# Side-chain changes in a nanobody designed against a cyclic di-GMP-binding protein

The target was a cyclic di-GMP-binding protein from Janthinobacterium, with the sequence: MPISRLSFLAAMAACLLPAMAQEPVIAGDGTARQEMQQIVDVQSARDPDLRPYRTMLRGLDAYADHLQLAPAAPLRFMLLPSTPEDTLDDVTLHLSADNLSIPIPLSAEGTFVLSRDKTAYDANADLVSNKKRASLRWQPDIHTPGLPPNVRRLGDLRLECEVRWAVEQEQLSFIMRNFFRMAGGPCHSALIHVPFPSRHTLASVEARSSTRSMSVRLKEDLRRYVPPLHDRSWDDNTLLILTYASETMASGKHPAINIH

The starting binder was a nanobody (VHH) of 124 residues: QVQLVESGGGLVQPGGSLRLSCAASGFTFNIAYINWVRQPPGKGLEWVSGISVDGFLETYADSVEGRFTIIRDNDKKMVYLQMTSLKTEDTAVYYCAREKEYILFFVVSPKDVEGQGTQVTVSS

The predicted pose of the binder on its target:
């Protein structure tokens, strides 16, 4: 069987959790009753969305190792709904093991900070939410202070990529993970696109340095953009200026948007 | 019973565009890495593009980068391949596939893909 090593190197950027890529363990041995209180309690007890603590700490290691990308930006993590039907309503987060349950405070926006805790590390704890498995996305949130809310710094996004790769590479099979490690990771390759989210629907994104600017590609959902992480001709102080689509309060449901 | 159903293929002239669709069922889609692979006439399967769980990473073969875009919609359990600037060399049956174990991944055959595929023909 011919196997192209170049195709394999280009192919395999994946952030799949091996333990979470397995079929869900269905505790569906009985019919769950539709009651608001019972549904919440049952879901949180059976198959929660979680991340291993040791894996998340690799994100802290990557942050420290690449701090030059964003020297003034603190590391936070953010929880996001996986689909529009998923919600952060009443979301909680605990650092949990057999003899350990430490609540982790969440901001109103779903952000949190992780500290190093040797006891939790040695106990192989998990960060456990009260939401069902696969209903949350867990990602870094790194912002150089003093920028307007619609402006991101390219170095901050590069550092988010390094942190996210450190946390998510364990989702790959052993061989694929090592292929990307040998290639220097995904944050430096033109063949790997890393979309970043916007809280609001985008009209445009501009990359701007002291000498030039360019339009940054938007995803079709107009809620994500693809900055030039790999292109070192844009330095880390390059700004990404997000221009949001106009909002019109139509029927109070969702904004009506004109894109120009 | 895992199902991946490809559609959207057709006949197109060089420089044209097509969008392929992959409808998924029978597994937890939100935590699966999804790939497009293709089989050109008389050749083995080759990898085209992949997309990670929540779209963190979109990966492309060198031959398609800049021309093809992989798209994931977790709500609809769909993956798409937007193809533009098509070349005659892009003629193939296109399949979507879940990530397999390393050994299975390196030995890609029609039996290792889970769908029937969709034919793309680029011809002047």
């Amino acid at each position: 069987m011919p196997i192209s090593r170049l195709s394999f190197l280009a192919a395999m950027a994946a952030c799949l959790l091996p333990a979470m890529a397995q079929e869900p363990v269905i505790a569906g041995d009985g019919t769950a009753r539709q009651e608001m209180q019972q549904i919440v309690d049952v879901q949180s007890a059976r198959d929660p969305d979680l991340r291993p603590y040791r894996t998340m700490l690799r994100g802290l290691d990557a942050y420290a190792d690449h701090l030059q990308l964003a020297p003034a930006a603190p590391l936070r993590f953010m929880l996001l709904p996986s689909t529009p039907e998923d919600t952060l309503d009443d979301v909680t987060l605990h650092l949990s093991a057999d003899n350990l349950s430490i609540p982790i405070p969440l901001s109103a926006e779903g952000t949190f900070v992780l500290s190093r805790d040797k006891t939790a590390y040695d106990a192989n704890a998990d960060l456990v939410s009260n939401k069902k498995r696969a209903s949350l996305r867990w990602q870094p949130d790194i912002h150089t202070p003093g920028l307007p809310p619609n402006v991101r710094r390219l170095g901050d996004l590069r550092l988010e990529c390094e942190v996210r790769w450190a946390v998510e590479q364990e989702q790959l099979s052993f061989i694929m993970r090592n292929f990307f490690r040998m290639a220097g990771g995904p944050c430096h390759s033109a063949l790997i696109h890393v979309p970043f989210p916007s809280r609001h629907t985008l009209a445009s994104v501009e990359a701007r340095s002291s000498t030039r600017s360019m339009s940054v590609r938007l995803k079709e959902d107009l809620r994500r953009y693809v900055p030039p992480l790999h292109d070192r001709s844009w330095d880390d102080n390059t700004l990404l200026i997000l221009t949001y689509a106009s909002e019109t309060m139509a029927s109070g449901k969702h904004p009506a948007i004109n894109i120009h | 019973q895992v199902q991946l159903v490809e559609s959207g293929g057709g006949l197109v002239q060089p420089g044209g565009s097509l969008r392929l669709s992959c409808a998924a069922s029978g597994f937890t889609f939100n935590i699966a890495y999804i790939n497009w692979v293709r089989q050109p006439p008389g050749k083995g399967l080759e990898w085209v593009s992949g997309i990670s769980v929540d779209g963190f990473l979109e990966t492309y073969a060198d031959s398609v980068e800049g021309r093809f875009t992989i798209i994931r919609d977790n709500d609809k359990k769909m993956v798409y391949l937007q193809m533009t600037s098509l070349k005659t060399e892009d003629t193939a049956v296109y399949y979507c596939a879940r990530e397999k174990e390393y050994i299975l991944f390196f030995v890609v055959s029609p039996k290792d893909v889970e769908g029937q595929g969709t034919q793309v023909t680029v011809s002047s």

Residues are numbered sequentially along each chain, without an antibody numbering scheme. Nothing was tested at the bench, and all structures and effects on binding are computational predictions.

The site combined helical target residues, including R164 and W165, with a loop running from L191 to P195. In the starting complex, binder E58 and Y60 formed backbone hydrogen bonds with this loop, while binder F56, L57 and T59 lay against largely nonpolar surface. Salt bridges joined binder D54 to target R164, binder E58 to target R217 and K219, and binder R19 to target E220. Each mutant was made from the best design so far, called the reference, and compared with it.

## S52->W

The change S52->W was predicted to strengthen binding, and the mutant became the reference. Serine had made no persistent contact, whereas tryptophan lay against target W165 and L172 in a shifted pose. The large ring probably reached hydrophobic surface that a short polar side chain had left uncovered.

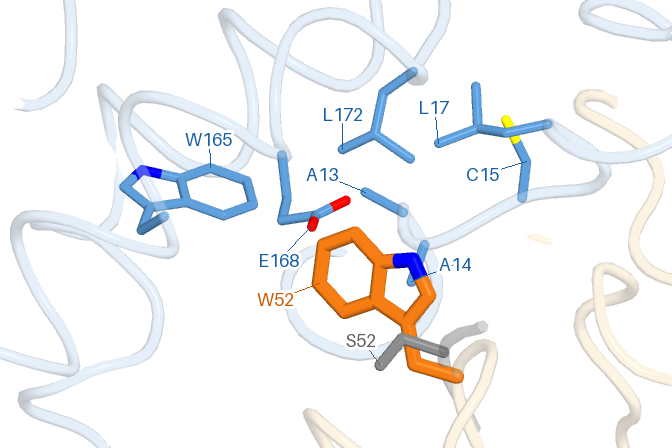
S52->W near target W165, E168 and L172, with the old side chain in gray, the new one in orange and target residues in blue. These views use one predicted model apiece and draw its polar contacts as dashes; a bond that most other predictions lack is treated as absent in the text.

## Y33->F and W52->F

Combining Y33->F with W52->F gave a predicted gain, and both changes were carried forward. The pose moved again, and binder position 33 exchanged target M12 for L172. Binder F52 kept the contact with target L172 but gave up W165, which binder L57 now touched. Two rings without polar groups may have fitted better around the target leucine, although their contributions could not be separated.

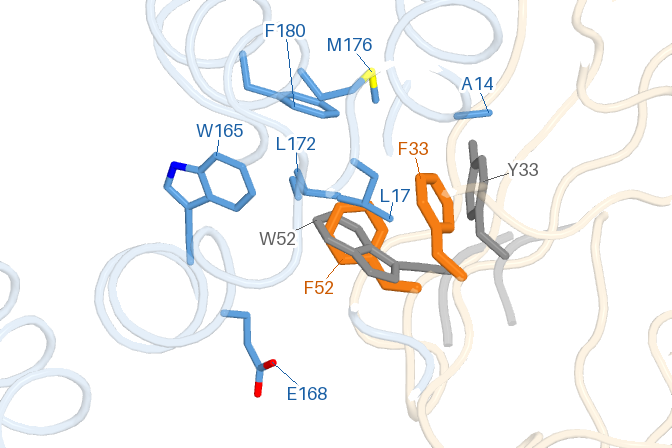
Y33->F and W52->F with target W165, L172, M176 and F180.

## D54->E and L57->K

The mutant carrying D54->E and L57->K ranked far worse and could not be placed reliably on the target. In the reference, binder D54 rested on target R137 and paired with R164, while binder L57 lay among target W165, P186, I192 and V194. A charged lysine was probably ill suited to that hydrophobic patch, though lengthening the acid may also have mattered.

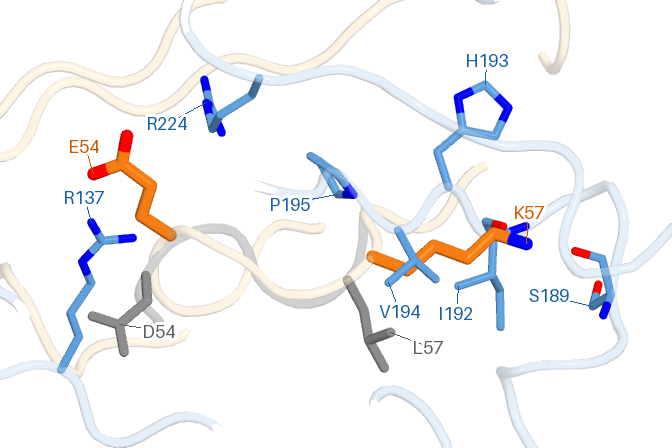
D54->E and L57->K overlaid on the reference pose, with target R137, I192 and V194.

## E58->T and Y102->L

A large predicted loss followed E58->T and Y102->L, and the binding mode became uncertain. Binder E58 had shared a backbone hydrogen bond with target H193, lain against H193 and P195, and formed a salt bridge with K219. Binder Y102 had no lasting contact, so losing the long acidic side chain was the likelier cause.

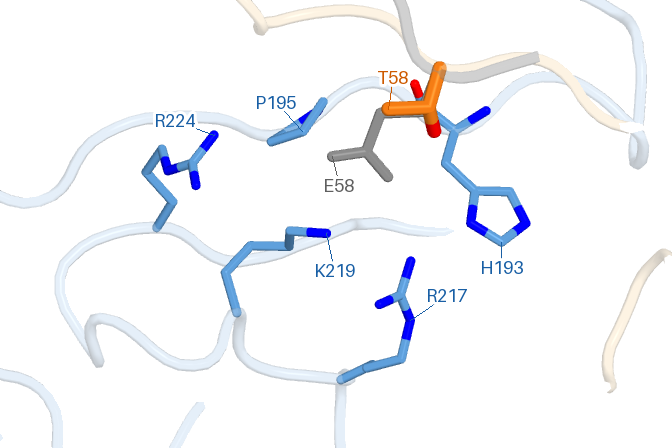
E58->T overlaid on the reference pose, with target H193, P195 and K219.

## E58->V

On its own, E58->V was predicted to be strongly deleterious, leaving no well-defined complex. Valine retains the backbone groups that bonded to target H193, but it has neither the reach nor the charge to pair with target K219. As with threonine, the result suggested that the glutamate side chain mattered in addition to the backbone pairing.

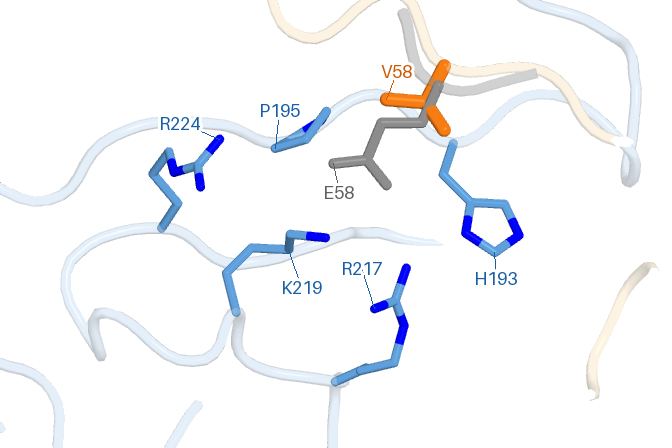
E58->V superimposed on the reference pose, beside target H193, P195, R217 and K219.

## L57->N and R98->F

Together, L57->N and R98->F were predicted to weaken binding greatly, and no dependable pose emerged. Asparagine is close to leucine in size but would present a polar amide to target W165, P186, I192 and V194, a plausible source of the loss. Binder R98 had not consistently touched the target, although an effect on the nanobody's own structure could not be excluded.

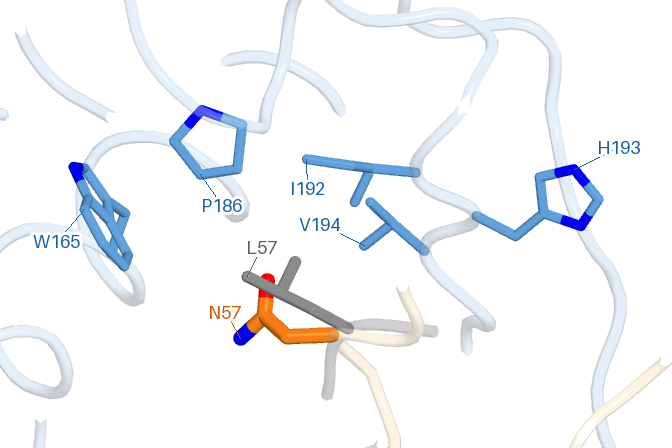
L57->N overlaid on the reference pose, with target W165, P186, I192 and V194.

## F56->H and Y102->R

With F56->H and Y102->R, the design ranked far worse and its placement was unresolved. Binder F56 had nestled against target R164, W165, E168 and V194, between the helix and the loop. Histidine is aromatic but smaller and more polar, and probably covered this surface less well. The accompanying change replaced a residue with no stable contact, and its share was unknown.

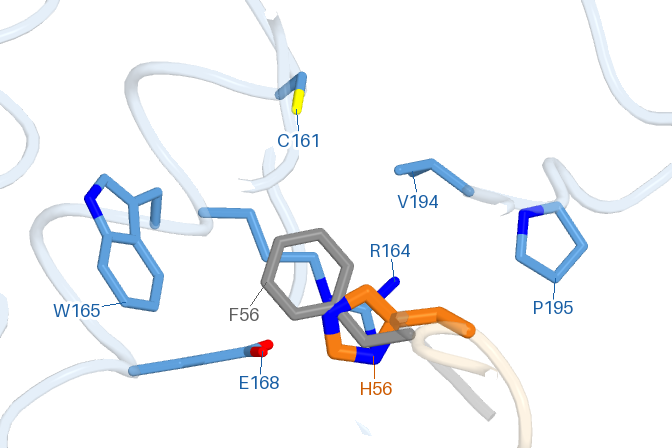
F56->H among target R164, W165, E168 and V194.

## V53->A and F56->I

The pair V53->A and F56->I brought a large predicted loss, with no trustworthy arrangement of the chains. Binder V53 had only grazed target R164, E168 and Q171, which made F56 the more likely source. Isoleucine is hydrophobic but branched, so the flat shape of the phenyl ring may have mattered as well as its nonpolar character.

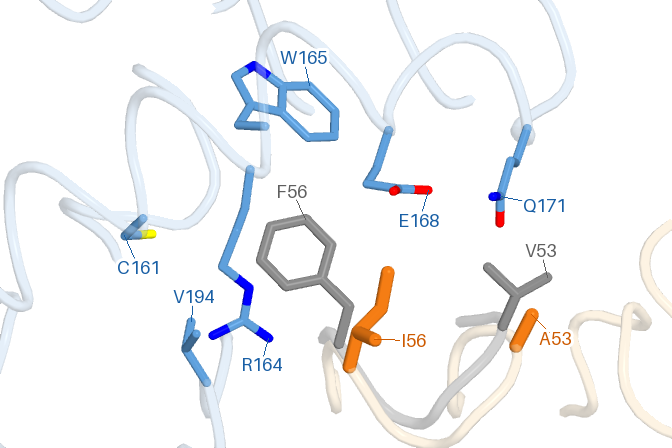
V53->A and F56->I with target R164, W165, E168, Q171 and V194.

## F52->S and F56->K

Introducing F52->S with F56->K was predicted to be highly deleterious, and the binder's position became indeterminate. The mutant lacked both the ring that met target L172 and the ring that met target W165 and V194. Serine at binder position 52 had already ranked below tryptophan, so both polar replacements may have contributed.

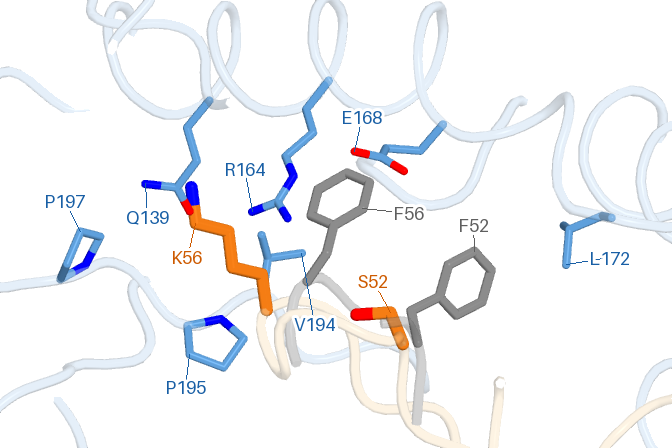
F52->S and F56->K laid onto the reference pose, with target R164, E168, L172 and V194.

## L57->T

The single change L57->T ranked far worse than the reference and yielded no reliable complex. Threonine is shorter than leucine and carries a hydroxyl, so it presumably could not fill the space among target W165, P186, I192 and V194. This isolated the importance of binder position 57, which the lysine and asparagine mutants had only suggested.

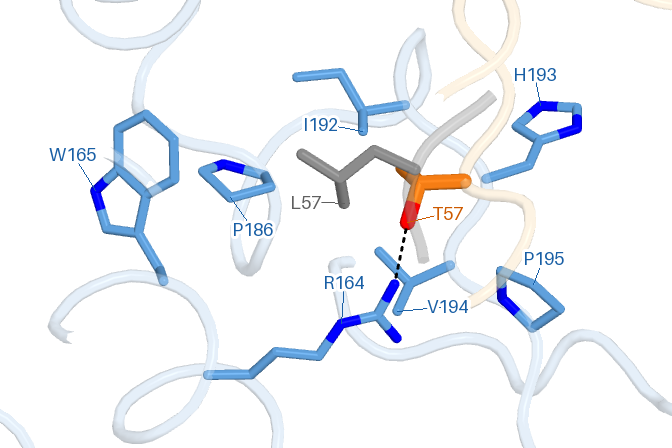
L57->T beside target W165, P186, I192 and V194.

## I31->K and Y102->L

The combination of I31->K and Y102->L was predicted to be roughly neutral and was not retained. Binder I31 had brushed target A134 and Q171, and after a shift in pose the lysine made similarly glancing contact with target R133 and A134. Binder position 102 had no steady partner with either residue. Both positions appeared peripheral, which supported attributing the earlier loss with E58->T and Y102->L mainly to position 58.

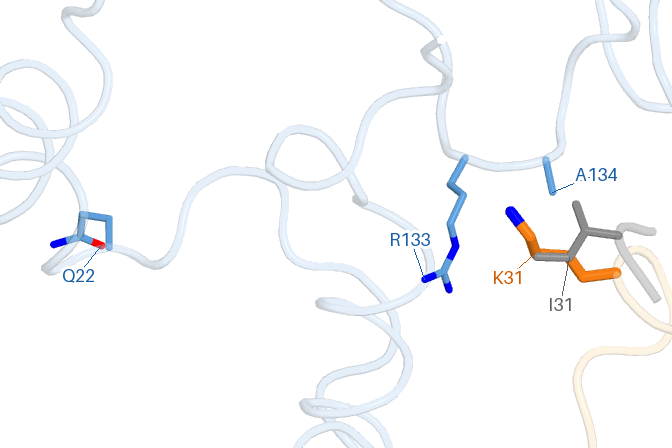
I31->K with target Q22, R133 and A134.

## D54->W and E101->F

Binding was predicted to weaken greatly with D54->W and E101->F. In an altered pose, binder W54 lay against target S82, A134 and R137, and the previously unengaged position 101 reached target S173. Binder I70 also gained a backbone hydrogen bond to target K219, and binder I71 met target E220. However, the salt bridge to target R164 disappeared, as did the contact between binder F33 and target L172. The added contacts apparently did not compensate, perhaps because an acid suited the two target arginines better than a bulky ring, though neither change was tested alone.

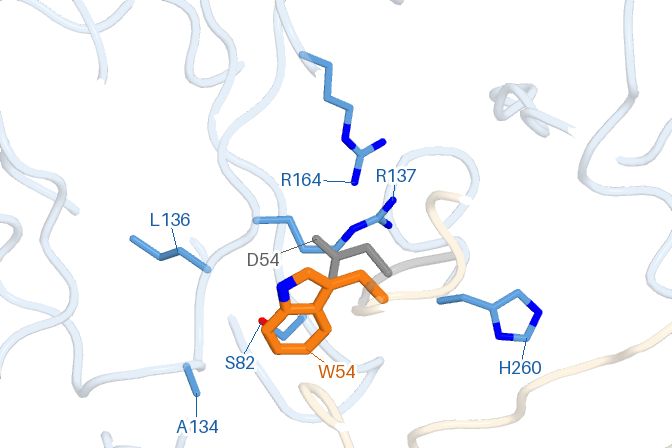
D54->W with target S82, A134, R137 and R164.

## F56->N

F56->N alone produced a large predicted loss, and no credible pose was obtained. A small amide probably could not replace the broad nonpolar face that phenylalanine had offered to target R164, W165, E168 and V194. Altering this position was therefore sufficient for a loss like those of the earlier double mutants that lacked F56.

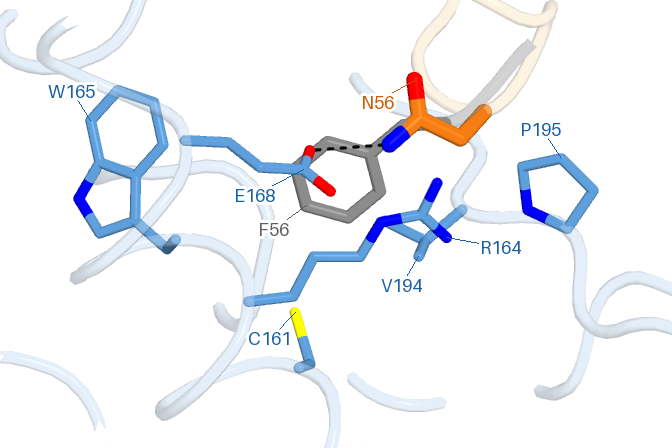
F56->N among target C161, R164, W165, E168 and V194.

## F56->V and E58->K

The mutant with F56->V and E58->K ranked far worse, and its orientation on the target was unclear. Valine removed the ring beside target W165, while lysine put a positive charge where glutamate had paired with target K219. Given the single mutants at these positions, either change might have sufficed.

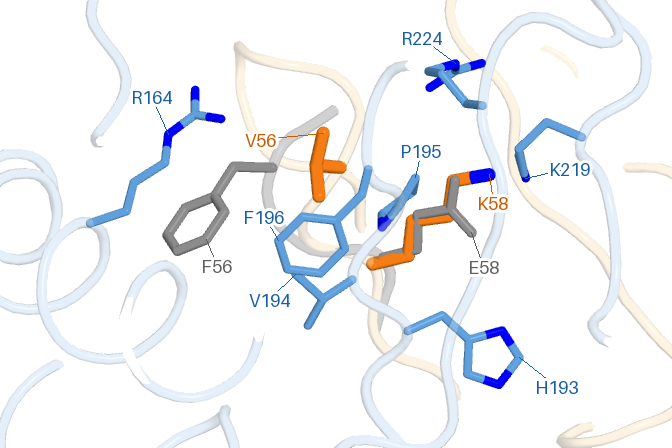
F56->V and E58->K overlaid on the reference pose, with target R164, H193, V194 and K219.

## F52->V and L57->D

F52->V together with L57->D was predicted to be severely deleterious, and the complex could not be modelled with confidence. Valine offered less surface to target L172, and aspartate would bring a charge into the nonpolar patch around target I192. The latter reading agreed with every other polar replacement of binder L57.

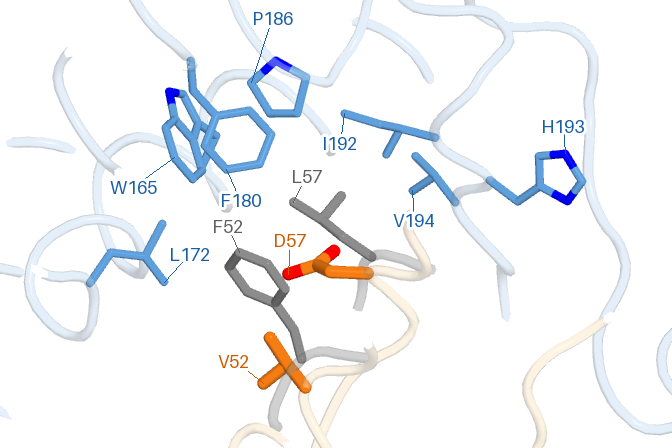
F52->V and L57->D superimposed on the reference pose, with target W165, L172, P186 and I192.

## N35->L and P110->K

With N35->L and P110->K, the mutant ranked better and became the reference. Neither position had a persistent target contact before or after. The pose shifted, however, bringing binder E101 against target S173 and binder F106 against target A13. The changes may have repositioned the nanobody's long third binding loop, but direct contacts did not explain the gain or show which change was responsible.

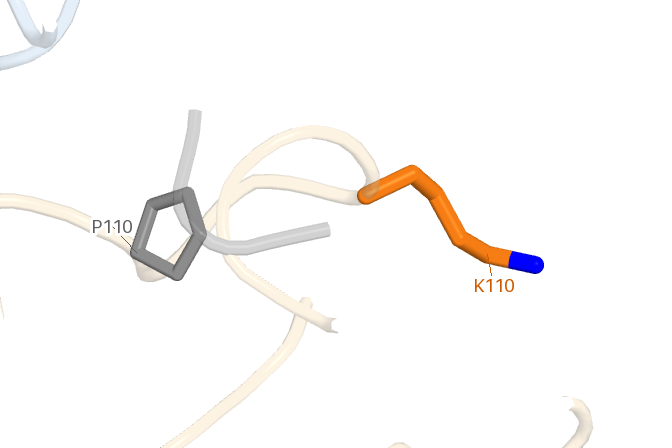
P110->K with the previous binder laid onto the new pose and no target residue near enough to be drawn.

## The final design and the preferences of the site

This last reference was the best design overall and ranked far better than the start, with a confidently predicted interface. It carried Y33->F, N35->L, S52->F (by way of tryptophan) and P110->K.

Its sequence was: QVQLVESGGGLVQPGGSLRLSCAASGFTFNIAFILWVRQPPGKGLEWVSGIFVDGFLETYADSVEGRFTIIRDNDKKMVYLQMTSLKTEDTAVYYCAREKEYILFFVVSKKDVEGQGTQVTVSS

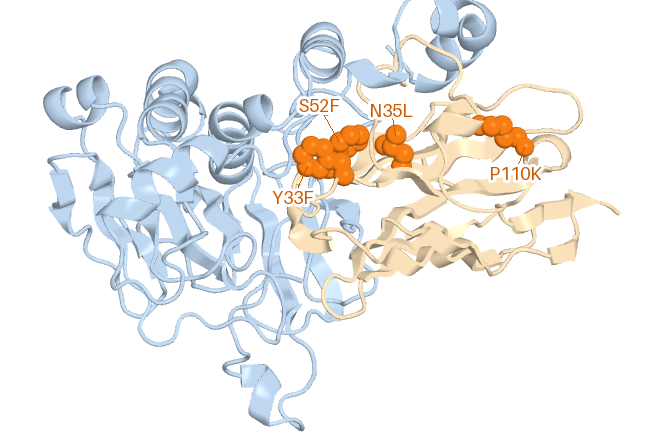
The final complex, with the target in pale blue, the binder in pale orange and side chains that differ from the start as orange spheres.

The predictions favored an interface centered on binder positions 56 to 58, each of which was sensitive to a single change. Position 56 was best served by phenylalanine against target R164, W165, E168 and V194. Position 57 called for leucine in the hydrophobic patch around target W165, P186 and I192. Position 58 called for glutamate facing target K219, with its backbone and that of binder Y60 bonded to the target loop.

Around this core, the predictions favored an aromatic residue at binder position 52, with phenylalanines at both 33 and 52 forming the best combination tried against target L172. On the evidence of paired changes only, they also favored keeping binder D54 near target R137 and R164, and including binder L35 with K110. Binder positions 31 and 102 appeared more tolerant. The changes they disfavored were smaller or more polar residues at 56 and 57, removal or reversal of the charge at 58 and, less certainly, a bulky ring in place of the acid at 54.